Mutational analysis of an antibody Fv directed against a TnsA endonuclease N-terminal domain-containing protein

The target was a TnsA endonuclease N-terminal domain-containing protein from the Rhizobium/Agrobacterium group. Its sequence, which may represent a single domain, was: MNPSNAEGHATRDAVRTDGGRFRPFGTVRCSNPPYFRSQLSRDLGCLLDVDDDVVAWSCRPYGMEAALRDIEWEGPPPDFMATYSNGREVYLHVTEDRVDPEVTEAAACRQLWHRFVQASEINAASHRLQNARDLLKYANYRTPLGDRIRLLAALEQEGSASVAECLSVFREIAPMAGLSSLILNRFVAVDLDAGLISPDTVVRVFGS

The binder was an antibody Fv with heavy-chain (HC) and light-chain (LC) variable domains, numbered sequentially along each chain. Its starting sequences were: VH: QVQLVQSGAEVKKPGSSVKVSCKASGYNFTSYGMHWVRQAPGQGLEWMGWIYPGNGYTQYNEKFKGRVTITADKSTSTAYMELSSLRSEDTAVYYCARLSPIISYWGQGTTVTVSS VL: DIQMTQSPSSLSASVGDRVTITCKASQNIDSFLAWYQQKPGKAPKSLISSAKILQSGVPSRFSGSGSGTDFTLTISSLQPEDFATYFCQQFYDTPYTFGQGTKVEIK

Predicted structure:
Amino acid sequence: MNPSNAEGHATRDAVRTDGGRFRPFGTVRCSNPPYFRSQLSRDLGCLLDVDDDVVAWSCRPYGMEAALRDIEWEGPPPDFMATYSNGREVYLHVTEDRVDPEVTEAAACRQLWHRFVQASEINAASHRLQNARDLLKYANYRTPLGDRIRLLAALEQEGSASVAECLSVFREIAPMAGLSSLILNRFVAVDLDAGLISPDTVVRVFGS
Amino acid sequence: QVQLVQSGAEVKKPGSSVKVSCKASGYNFTSYGMHWVRQAPGQGLEWMGWIYPGNGYTQYNEKFKGRVTITADKSTSTAYMELSSLRSEDTAVYYCARLSPIISYWGQGTTVTVSS
Amino acid sequence: DIQMTQSPSSLSASVGDRVTITCKASQNIDSFLAWYQQKPGKAPKSLISSAKILQSGVPSRFSGSGSGTDFTLTISSLQPEDFATYFCQQFYDTPYTFGQGTKVEIK
Repeated sequence: MNPSNAEGHATRDAVRTDGGRFRPFGTVRCSNPPYFRSQLSRDLGCLLDVDDDVVAWSCRPYGMEAALRDIEWEGPPPDFMATYSNGREVYLHVTEDRVDPEVTEAAACRQLWHRFVQASEINAASHRLQNARDLLKYANYRTPLGDRIRLLAALEQEGSASVAECLSVFREIAPMAGLSSLILNRFVAVDLDAGLISPDTVVRVFGS
Repeated sequence: QVQLVQSGAEVKKPGSSVKVSCKASGYNFTSYGMHWVRQAPGQGLEWMGWIYPGNGYTQYNEKFKGRVTITADKSTSTAYMELSSLRSEDTAVYYCARLSPIISYWGQGTTVTVSS
Repeated sequence: DIQMTQSPSSLSASVGDRVTITCKASQNIDSFLAWYQQKPGKAPKSLISSAKILQSGVPSRFSGSGSGTDFTLTISSLQPEDFATYFCQQFYDTPYTFGQGTKVEIK
């Protein structure tokens, strides 16, 4: 994980080939060194990390080489491969708005799940995306066991609590870092879609 | 070459537990799911659950109602399946498998016999 | 859970016969179905993936067809080494599920 690259506020839609790669906000489920060829692919990485159905994902994955050779594909290789909780391993191409169905068809002929993820899909998740970016600033923090147990016990007793109430429970780590780490690591959950995380946001035990 | 090598046959009494090992070689153990499947004598195959060894994520077939625990030791590239509260109907061959839409690899199987 | 139903449960055939085994899924699984061969005392061996793609080293007498809910494994000319039990498996969603098997026996 490479958190030193706070330059994640780099310009939107910067060309990926301009002599640099886009830096992650942080990652928690990327299984290899993060690599993003565009701001859009970095944004999808953020969404993968907060997708409860995603177990792990990787950048520049191997596995589609034969399928792409079958159609003499001249475009980029897949950006990611995501492993889902239902066992699926899905190759993902991030694109602005172009979809080439022959790539997905070639993958299917080789028993691979593949899809394109368009900018419109990524940007439609606007609250979720901003919440993911905000949480992932804390991706490299680890909540001490004592704080975790204390928060989980409080939530089991009360059913739920506001973010503000949860922050008062932390004694061994800065509270927002502690809470964000527990959300990212699926000990507790908040609604990421309804609005931006705020002091009034409801926190529950994950999966309740 | 991908190989999955399992521990030897076991005879157990009802109510006890069994832990079967599956040592993987020939691929990056932490990057692929490891599945457990069993087969009772004269019966079909039954999926028990899987683990993603890289981060420890597990999913279990609800049918086993918390009796199964799947773990992995990354340092030895070994997956484990533990089945507790054994019953006579748990008599079966237990397989580890790397189940993939591209290629599936199976261990040789471990016979577990549960008898009183 | 996705139920996989095979038929027949067993059949008797002679060397050279054409053998057809069917597998039905309780819901659409697109083409995410595999066929396995299993001999006594051995682990299953992959024959066909994605409903119709032969695995490396599998003889061309084996073929698979179907999509959605209905799938067929065909052996065009049965050989002595083909007497075994055959299973379908869906890999569309967990829990992964298998057909109950079809035992192909010598007549």

The site on the target included the strand residues Val55, Ala56, Met81, Thr83, Tyr84, Gly87, Arg88 and Glu89. Loops contributed Ser85, Asn86, Gln111, Leu112 and Trp113, and a helix contributed Ala108. All structures were computed, so every effect on binding is a prediction and not a measurement. Each design was built on, and compared with, the best design so far, termed the template.

1. LC tyrosine 92 was mutated to proline. In the starting design, this CDR-L3 residue hydrogen-bonded through its backbone to target Arg88 and rested against Trp113. The mutation was predicted to weaken binding greatly, and the template was kept. No reliable bound arrangement emerged, but proline both removes the aromatic ring and constrains the backbone, so it could have disturbed either interaction.

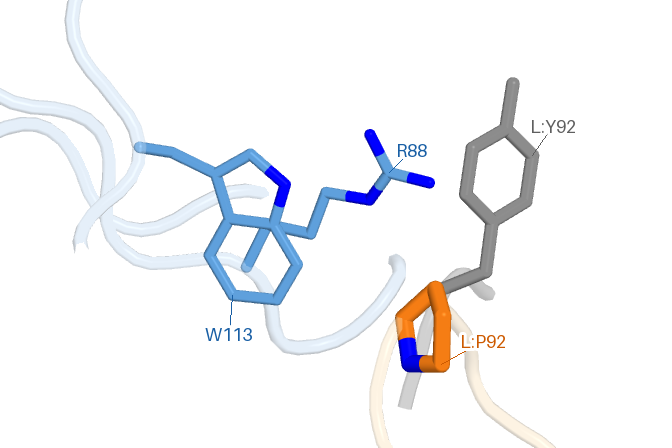
LC tyrosine 92 (gray) to proline (orange), with target Arg88 and Trp113 (blue). These views use one predicted model apiece and draw its polar contacts as dashes; the text follows the consensus of the predictions, so the two can differ.

2. HC tyrosine 57 to phenylalanine was combined with LC serine 49 to glycine. The CDR-H2 tyrosine lay against target Val55 and Ser85, whereas the framework serine had no consistent target contact. Predicted binding was essentially unchanged, and neither mutation was retained. HC Phe57 kept the same partners, LC Gly49 grazed target Gln111, and LC Tyr92 gained packing against target Arg88. The ring at HC position 57 thus appeared able to make its contacts without the hydroxyl.

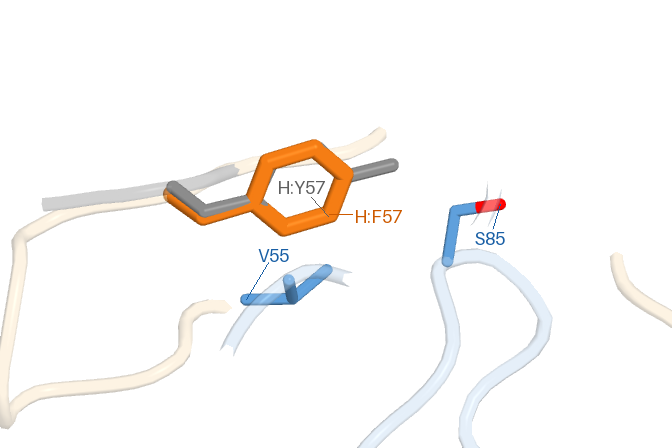
HC tyrosine 57 to phenylalanine, with target Val55 and Ser85.

3. This design changed LC tyrosine 92 to leucine and LC threonine 94 to aspartate. The tyrosine had engaged target Arg88 and Trp113, and the threonine had packed against Asn86. Together the mutations were predicted to weaken binding severely and were discarded. The complex could not be modelled with confidence. Loss of aromatic packing or an unwelcome charge beside target Asn86 may have been responsible, but the two effects could not be separated.

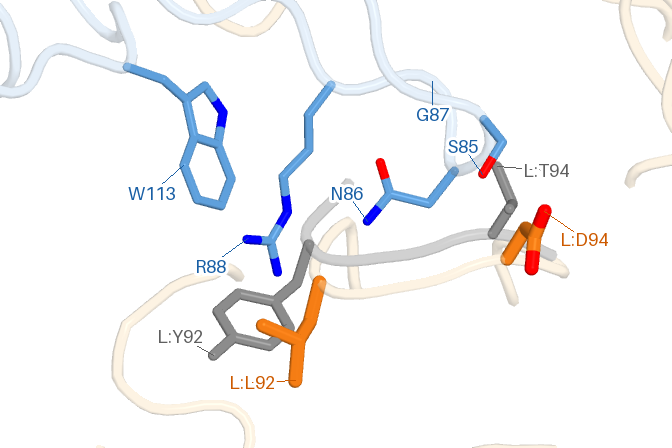
LC tyrosine 92 to leucine and threonine 94 to aspartate, with target Asn86, Arg88 and Trp113.

4. LC tyrosine 92 to lysine was paired with LC aspartate 93 to glycine. Alongside the tyrosine's contacts with target Arg88 and Trp113, the aspartate had hydrogen-bonded to Asn86. The pair was predicted to weaken binding, and the template stood. With no dependable structure, the cause remained uncertain. Lysine offers no flat ring to a tryptophan, while glycine removes a polar side chain and may loosen the loop.

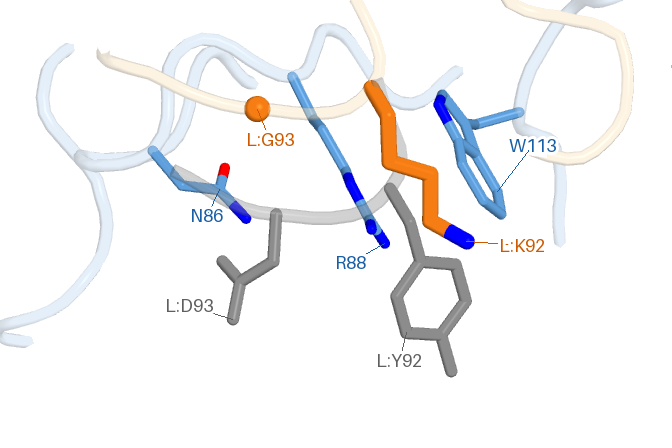
LC tyrosine 92 to lysine and aspartate 93 to glycine, with target Asn86, Arg88 and Trp113.

5. LC threonine 94 was changed to tyrosine and LC tyrosine 96 to valine. The former had touched target Asn86, and the latter had hydrogen-bonded to the backbone of Gly87. Binding was predicted to weaken sharply, so both mutations were dropped. The Fv could not be placed reliably on the target. A valine side chain cannot hydrogen-bond, and the added tyrosine may have crowded the Asn86 loop, although neither explanation was isolated.

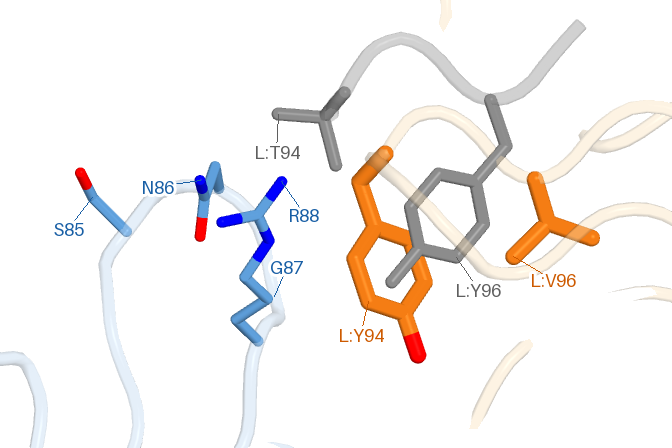
LC threonine 94 to tyrosine and tyrosine 96 to valine, with target Ser85, Asn86, Gly87 and Arg88.

6. LC tyrosine 96, the partner of the target Gly87 backbone, was mutated to asparagine. This was predicted to weaken binding and was not adopted. LC Asn96 made no persistent target contact, and HC Trp50 lost its packing against target Gly87. Although asparagine can form hydrogen bonds, it was probably too short to span the distance covered by tyrosine.

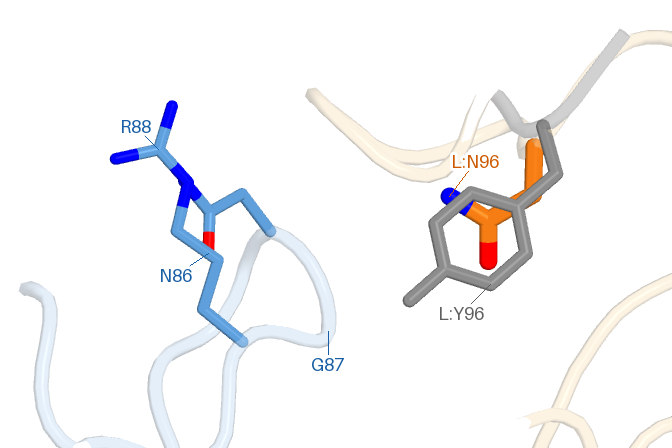
LC tyrosine 96 to asparagine, with target Asn86, Gly87 and Arg88.

7. HC tyrosine 57, which covered target Val55 and Ser85, was mutated to histidine. A large weakening of binding was predicted, leaving the template unchanged. No trustworthy complex was obtained. Since phenylalanine had preserved the contacts in design 2, the smaller, more polar histidine ring may have been a poor match for the hydrophobic valine.

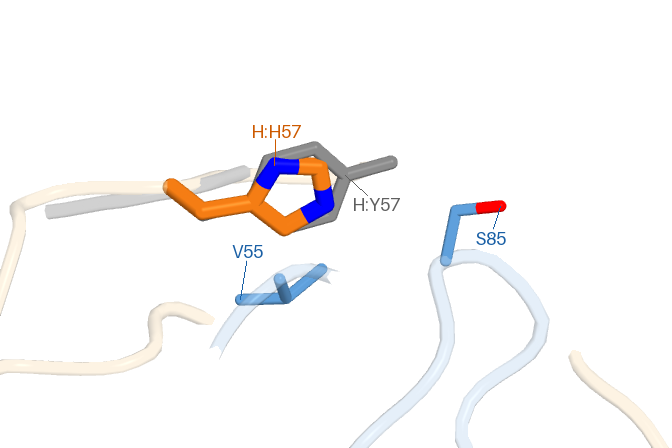
HC tyrosine 57 to histidine, with target Val55 and Ser85.

8. HC isoleucine 102 to leucine altered a CDR-H3 residue that sat against target Leu112. The mutation was predicted to leave binding about the same and was not carried forward. HC Leu102 maintained that contact, and LC Tyr92 gained packing against target Arg88. This hydrophobic patch seemed to accept either branching pattern in a side chain of the same size.

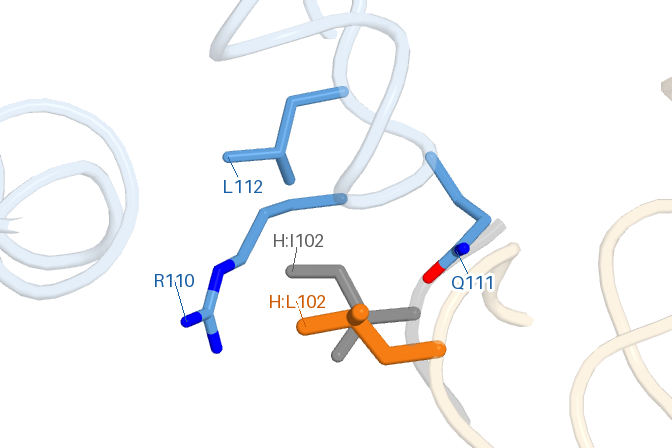
HC isoleucine 102 to leucine, with target Arg110, Gln111 and Leu112.

9. HC proline 101 to glutamine was introduced with LC isoleucine 53 to leucine. Both original residues had only brushed the target, the proline at Gln111 and the isoleucine at Cys109 and Gln111. The combination was predicted to strengthen binding and became the template. The Fv shifted on the target, and HC Gln101 hydrogen-bonded to the backbone of target Glu89 and packed against Leu112, while LC Leu53 had no stable contact. The glutamine's reach and amide group offered a plausible explanation, but neither mutation was tested alone.

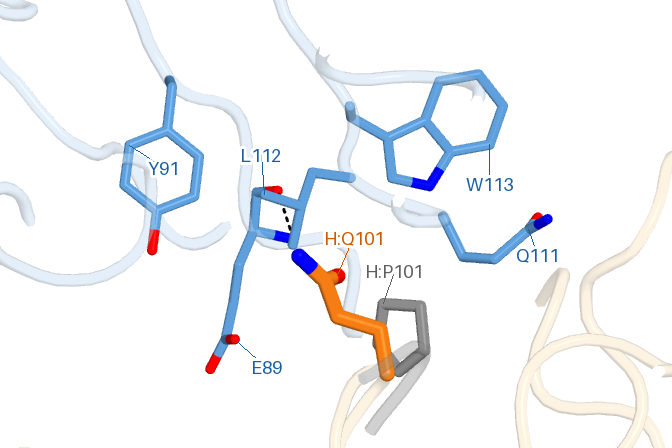
HC proline 101 to glutamine, with target Glu89, Gln111 and Leu112.

10. HC asparagine 55 to leucine was combined with LC aspartate 93 to asparagine. In the template, HC Asn55 hydrogen-bonded to the backbone of target Val55, and LC Asp93 now only skimmed target Asn86. These mutations were predicted to weaken binding greatly and were rejected. The bound structure was uncertain. Leucine's inability to replace the side-chain hydrogen bond was a likely factor, though the LC mutation might also have contributed.

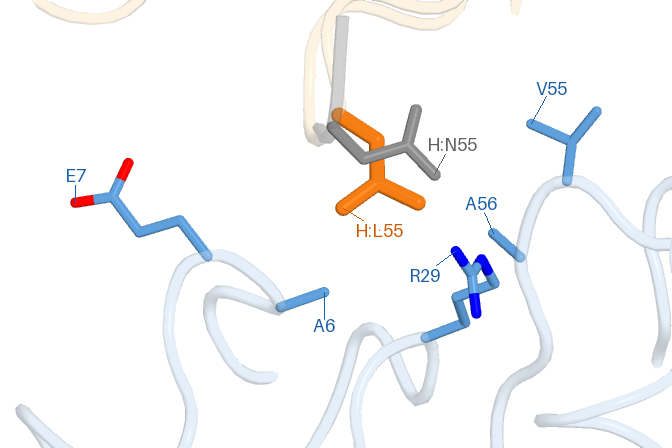
HC asparagine 55 to leucine, with target Arg29, Val55 and Ala56.

11. HC tyrosine 52 was mutated to leucine and HC glutamine 101 to asparagine. The tyrosine had packed against target Val55 and Ala56, while the glutamine had engaged the Glu89 backbone and Leu112. Binding was predicted to strengthen, and this design replaced the template. The Fv shifted again, with HC Leu52 against target Thr83 and HC Asn101 lightly touching target Glu89 and Trp113. Target Glu89 gained packing from HC Tyr32 and a hydrogen bond from the HC Gly33 backbone, and LC Phe32 met target Arg88. Meanwhile, HC Tyr57, LC Ser50 and LC Tyr92 lost their packing against target Ser85, Gln111 and Trp113, respectively. The smaller side chains may have let the whole interface settle differently, although their individual contributions were unresolved.

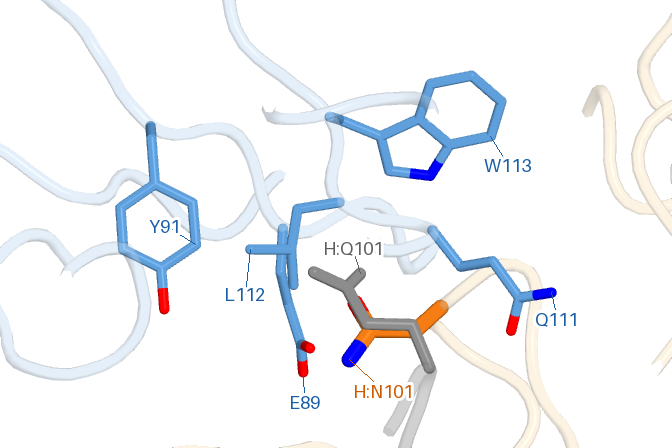
HC glutamine 101 to asparagine, with target Glu89, Leu112 and Trp113.

12. HC tryptophan 50, which spanned target Thr83, Ser85 and Gly87, was mutated to threonine. The substitution was predicted to weaken binding drastically and was discarded. No convincing binding mode remained. A small threonine presumably could not cover the stretch of strand and loop occupied by the broad indole ring.

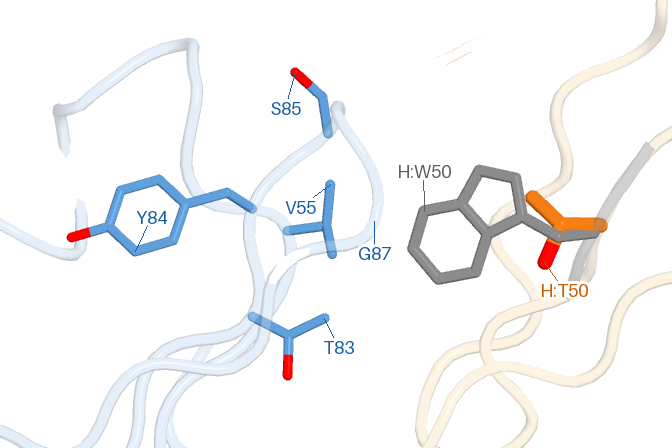
HC tryptophan 50 to threonine, overlaid on the template's pose, with target Thr83, Ser85 and Gly87.

13. HC glycine 33 to phenylalanine was paired with HC isoleucine 103 to alanine. The glycine backbone had hydrogen-bonded to target Glu89, and the isoleucine had made marginal contact with Gln111. The pair was predicted to weaken binding, so the template was retained. HC Phe33 kept the backbone bond and added packing against target Thr83 and Gly87, while HC Ala103 still grazed Gln111. However, packing was lost between HC Trp50 and target Thr83, and between LC Thr94 and target Asn86. The new ring may have competed with the tryptophan for space, although a cost from the alanine could not be excluded.

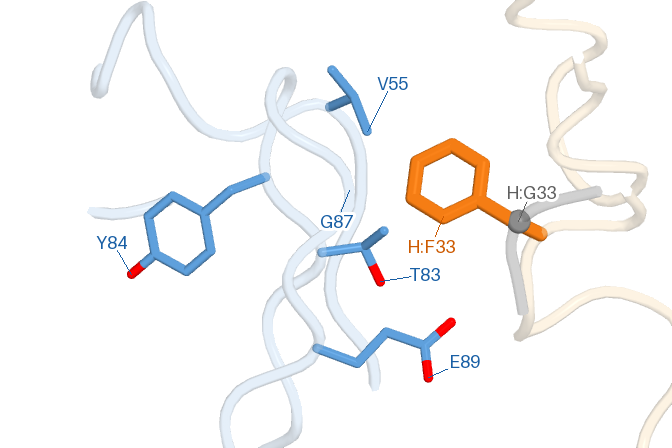
HC glycine 33 to phenylalanine, with target Thr83, Gly87 and Glu89.

14. HC tyrosine 57, which in this template rested on target Val55, was mutated to arginine. Binding was predicted to weaken greatly, and the mutation was set aside. No secure placement of the Fv was found. A flexible, charged side chain was probably a poor substitute for a ring against valine, in keeping with the histidine result.

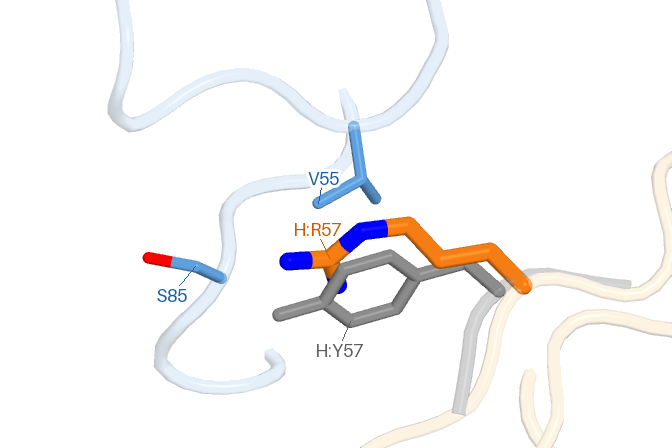
HC tyrosine 57 to arginine, overlaid on the template's pose, with target Val55 and Ser85.

15. HC tyrosine 57 to alanine altered the same contact with target Val55. It was predicted to weaken binding severely and was not retained. The complex was again poorly defined. Because alanine is nonpolar but small, the variants at this position together suggested a need for both bulk and a largely hydrophobic surface.

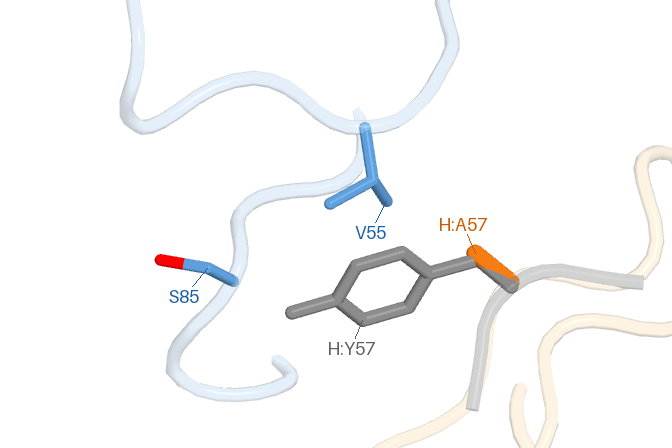
HC tyrosine 57 to alanine, overlaid on the template's pose, with target Val55 and Ser85.

16. HC asparagine 55, still hydrogen-bonded to the target Val55 backbone, was mutated to leucine on its own. The prediction was for much weaker binding, and the template was kept. Although no reliable structure resulted, the mutation was enough to produce a large loss here without the LC change of design 10. Leucine is similar to asparagine in size, which pointed to the amide as the important feature.

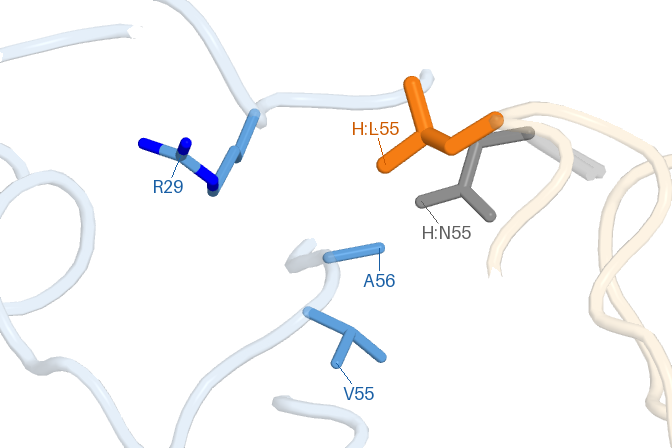
HC asparagine 55 to leucine, with target Arg29, Val55 and Ala56.

17. HC tyrosine 32, a CDR-H1 residue lying against target Glu89, was mutated to leucine. This was predicted to strengthen binding, and the mutation was retained. HC Leu32 only brushed target Met81 and Glu89, but HC Arg98 formed a salt bridge with Glu89, and HC Tyr57 regained its packing against target Ser85. The benefit therefore seemed indirect, with removal of the ring perhaps allowing the opposite charges to approach.

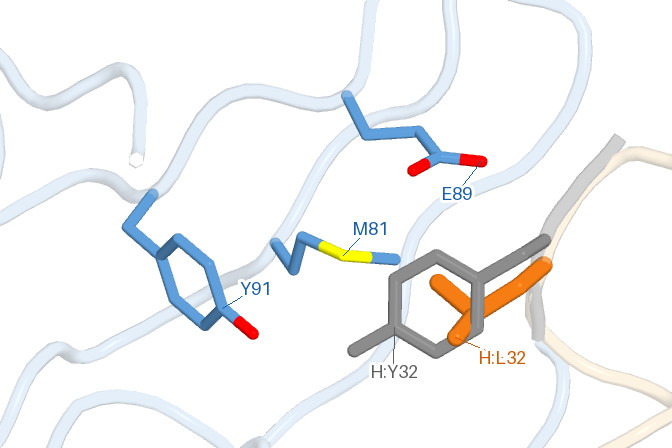
HC tyrosine 32 to leucine, with target Met81, Glu89 and Tyr91.

Design 17 was the best overall, with a confidently modelled interface and far stronger predicted binding than the starting design. It carried HC tyrosine 32 to leucine, HC tyrosine 52 to leucine, HC proline 101 to asparagine (by way of glutamine) and LC isoleucine 53 to leucine. Its sequences were: VH: QVQLVQSGAEVKKPGSSVKVSCKASGYNFTSLGMHWVRQAPGQGLEWMGWILPGNGYTQYNEKFKGRVTITADKSTSTAYMELSSLRSEDTAVYYCARLSNIISYWGQGTTVTVSS VL: DIQMTQSPSSLSASVGDRVTITCKASQNIDSFLAWYQQKPGKAPKSLISSAKLLQSGVPSRFSGSGSGTDFTLTISSLQPEDFATYFCQQFYDTPYTFGQGTKVEIK

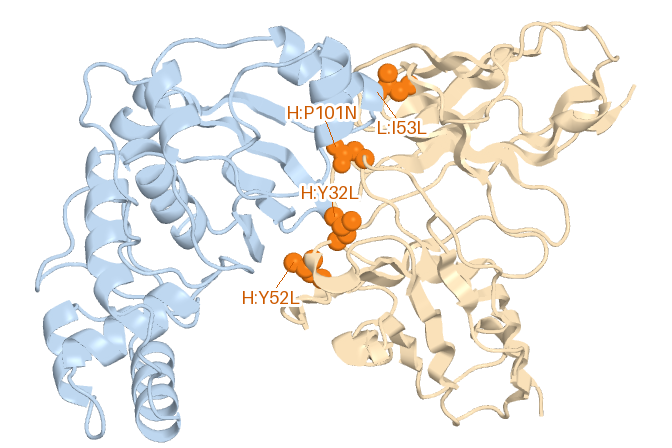
The final complex, with the target in pale blue, the binder in pale orange and side chains differing from the start as orange spheres.

Taken together, the predictions favored a binder that covered target Val55 and the Thr83 to Gly87 segment with large rings: tryptophan at HC position 50, and tyrosine or possibly phenylalanine at HC position 57. They also favored polar side chains able to reach the target backbone, namely HC Asn55 at Val55 and LC Tyr96, which bonded to Gly87 initially and Asn86 in the final model. Nearby, LC Thr94 packed against target Asn86, the backbones of LC Phe91 and Tyr92 bonded to target Arg88, and LC Phe32 lay against Arg88 and Trp113.

Around target Glu89, the favored arrangement combined the positive charge of HC Arg98 with hydrogen bonds from HC Ser100 and the HC Gly33 backbone. Moderately sized residues at HC positions 32, 52 and 101 accompanied it, and a branched hydrophobic residue at HC position 102 suited target Leu112. In the final model, LC Leu53, Leu54 and Gln55 also hydrogen-bonded to target Gln111, though their contribution was not isolated. The predictions argued against shrinking HC Trp50 or LC Tyr96, removing the HC Asn55 amide, placing small or strongly polar residues at HC position 57, and introducing proline at LC position 92. On the less direct evidence of paired mutations, they also disfavored other substitutions at LC positions 92 to 94 and added bulk at HC position 33.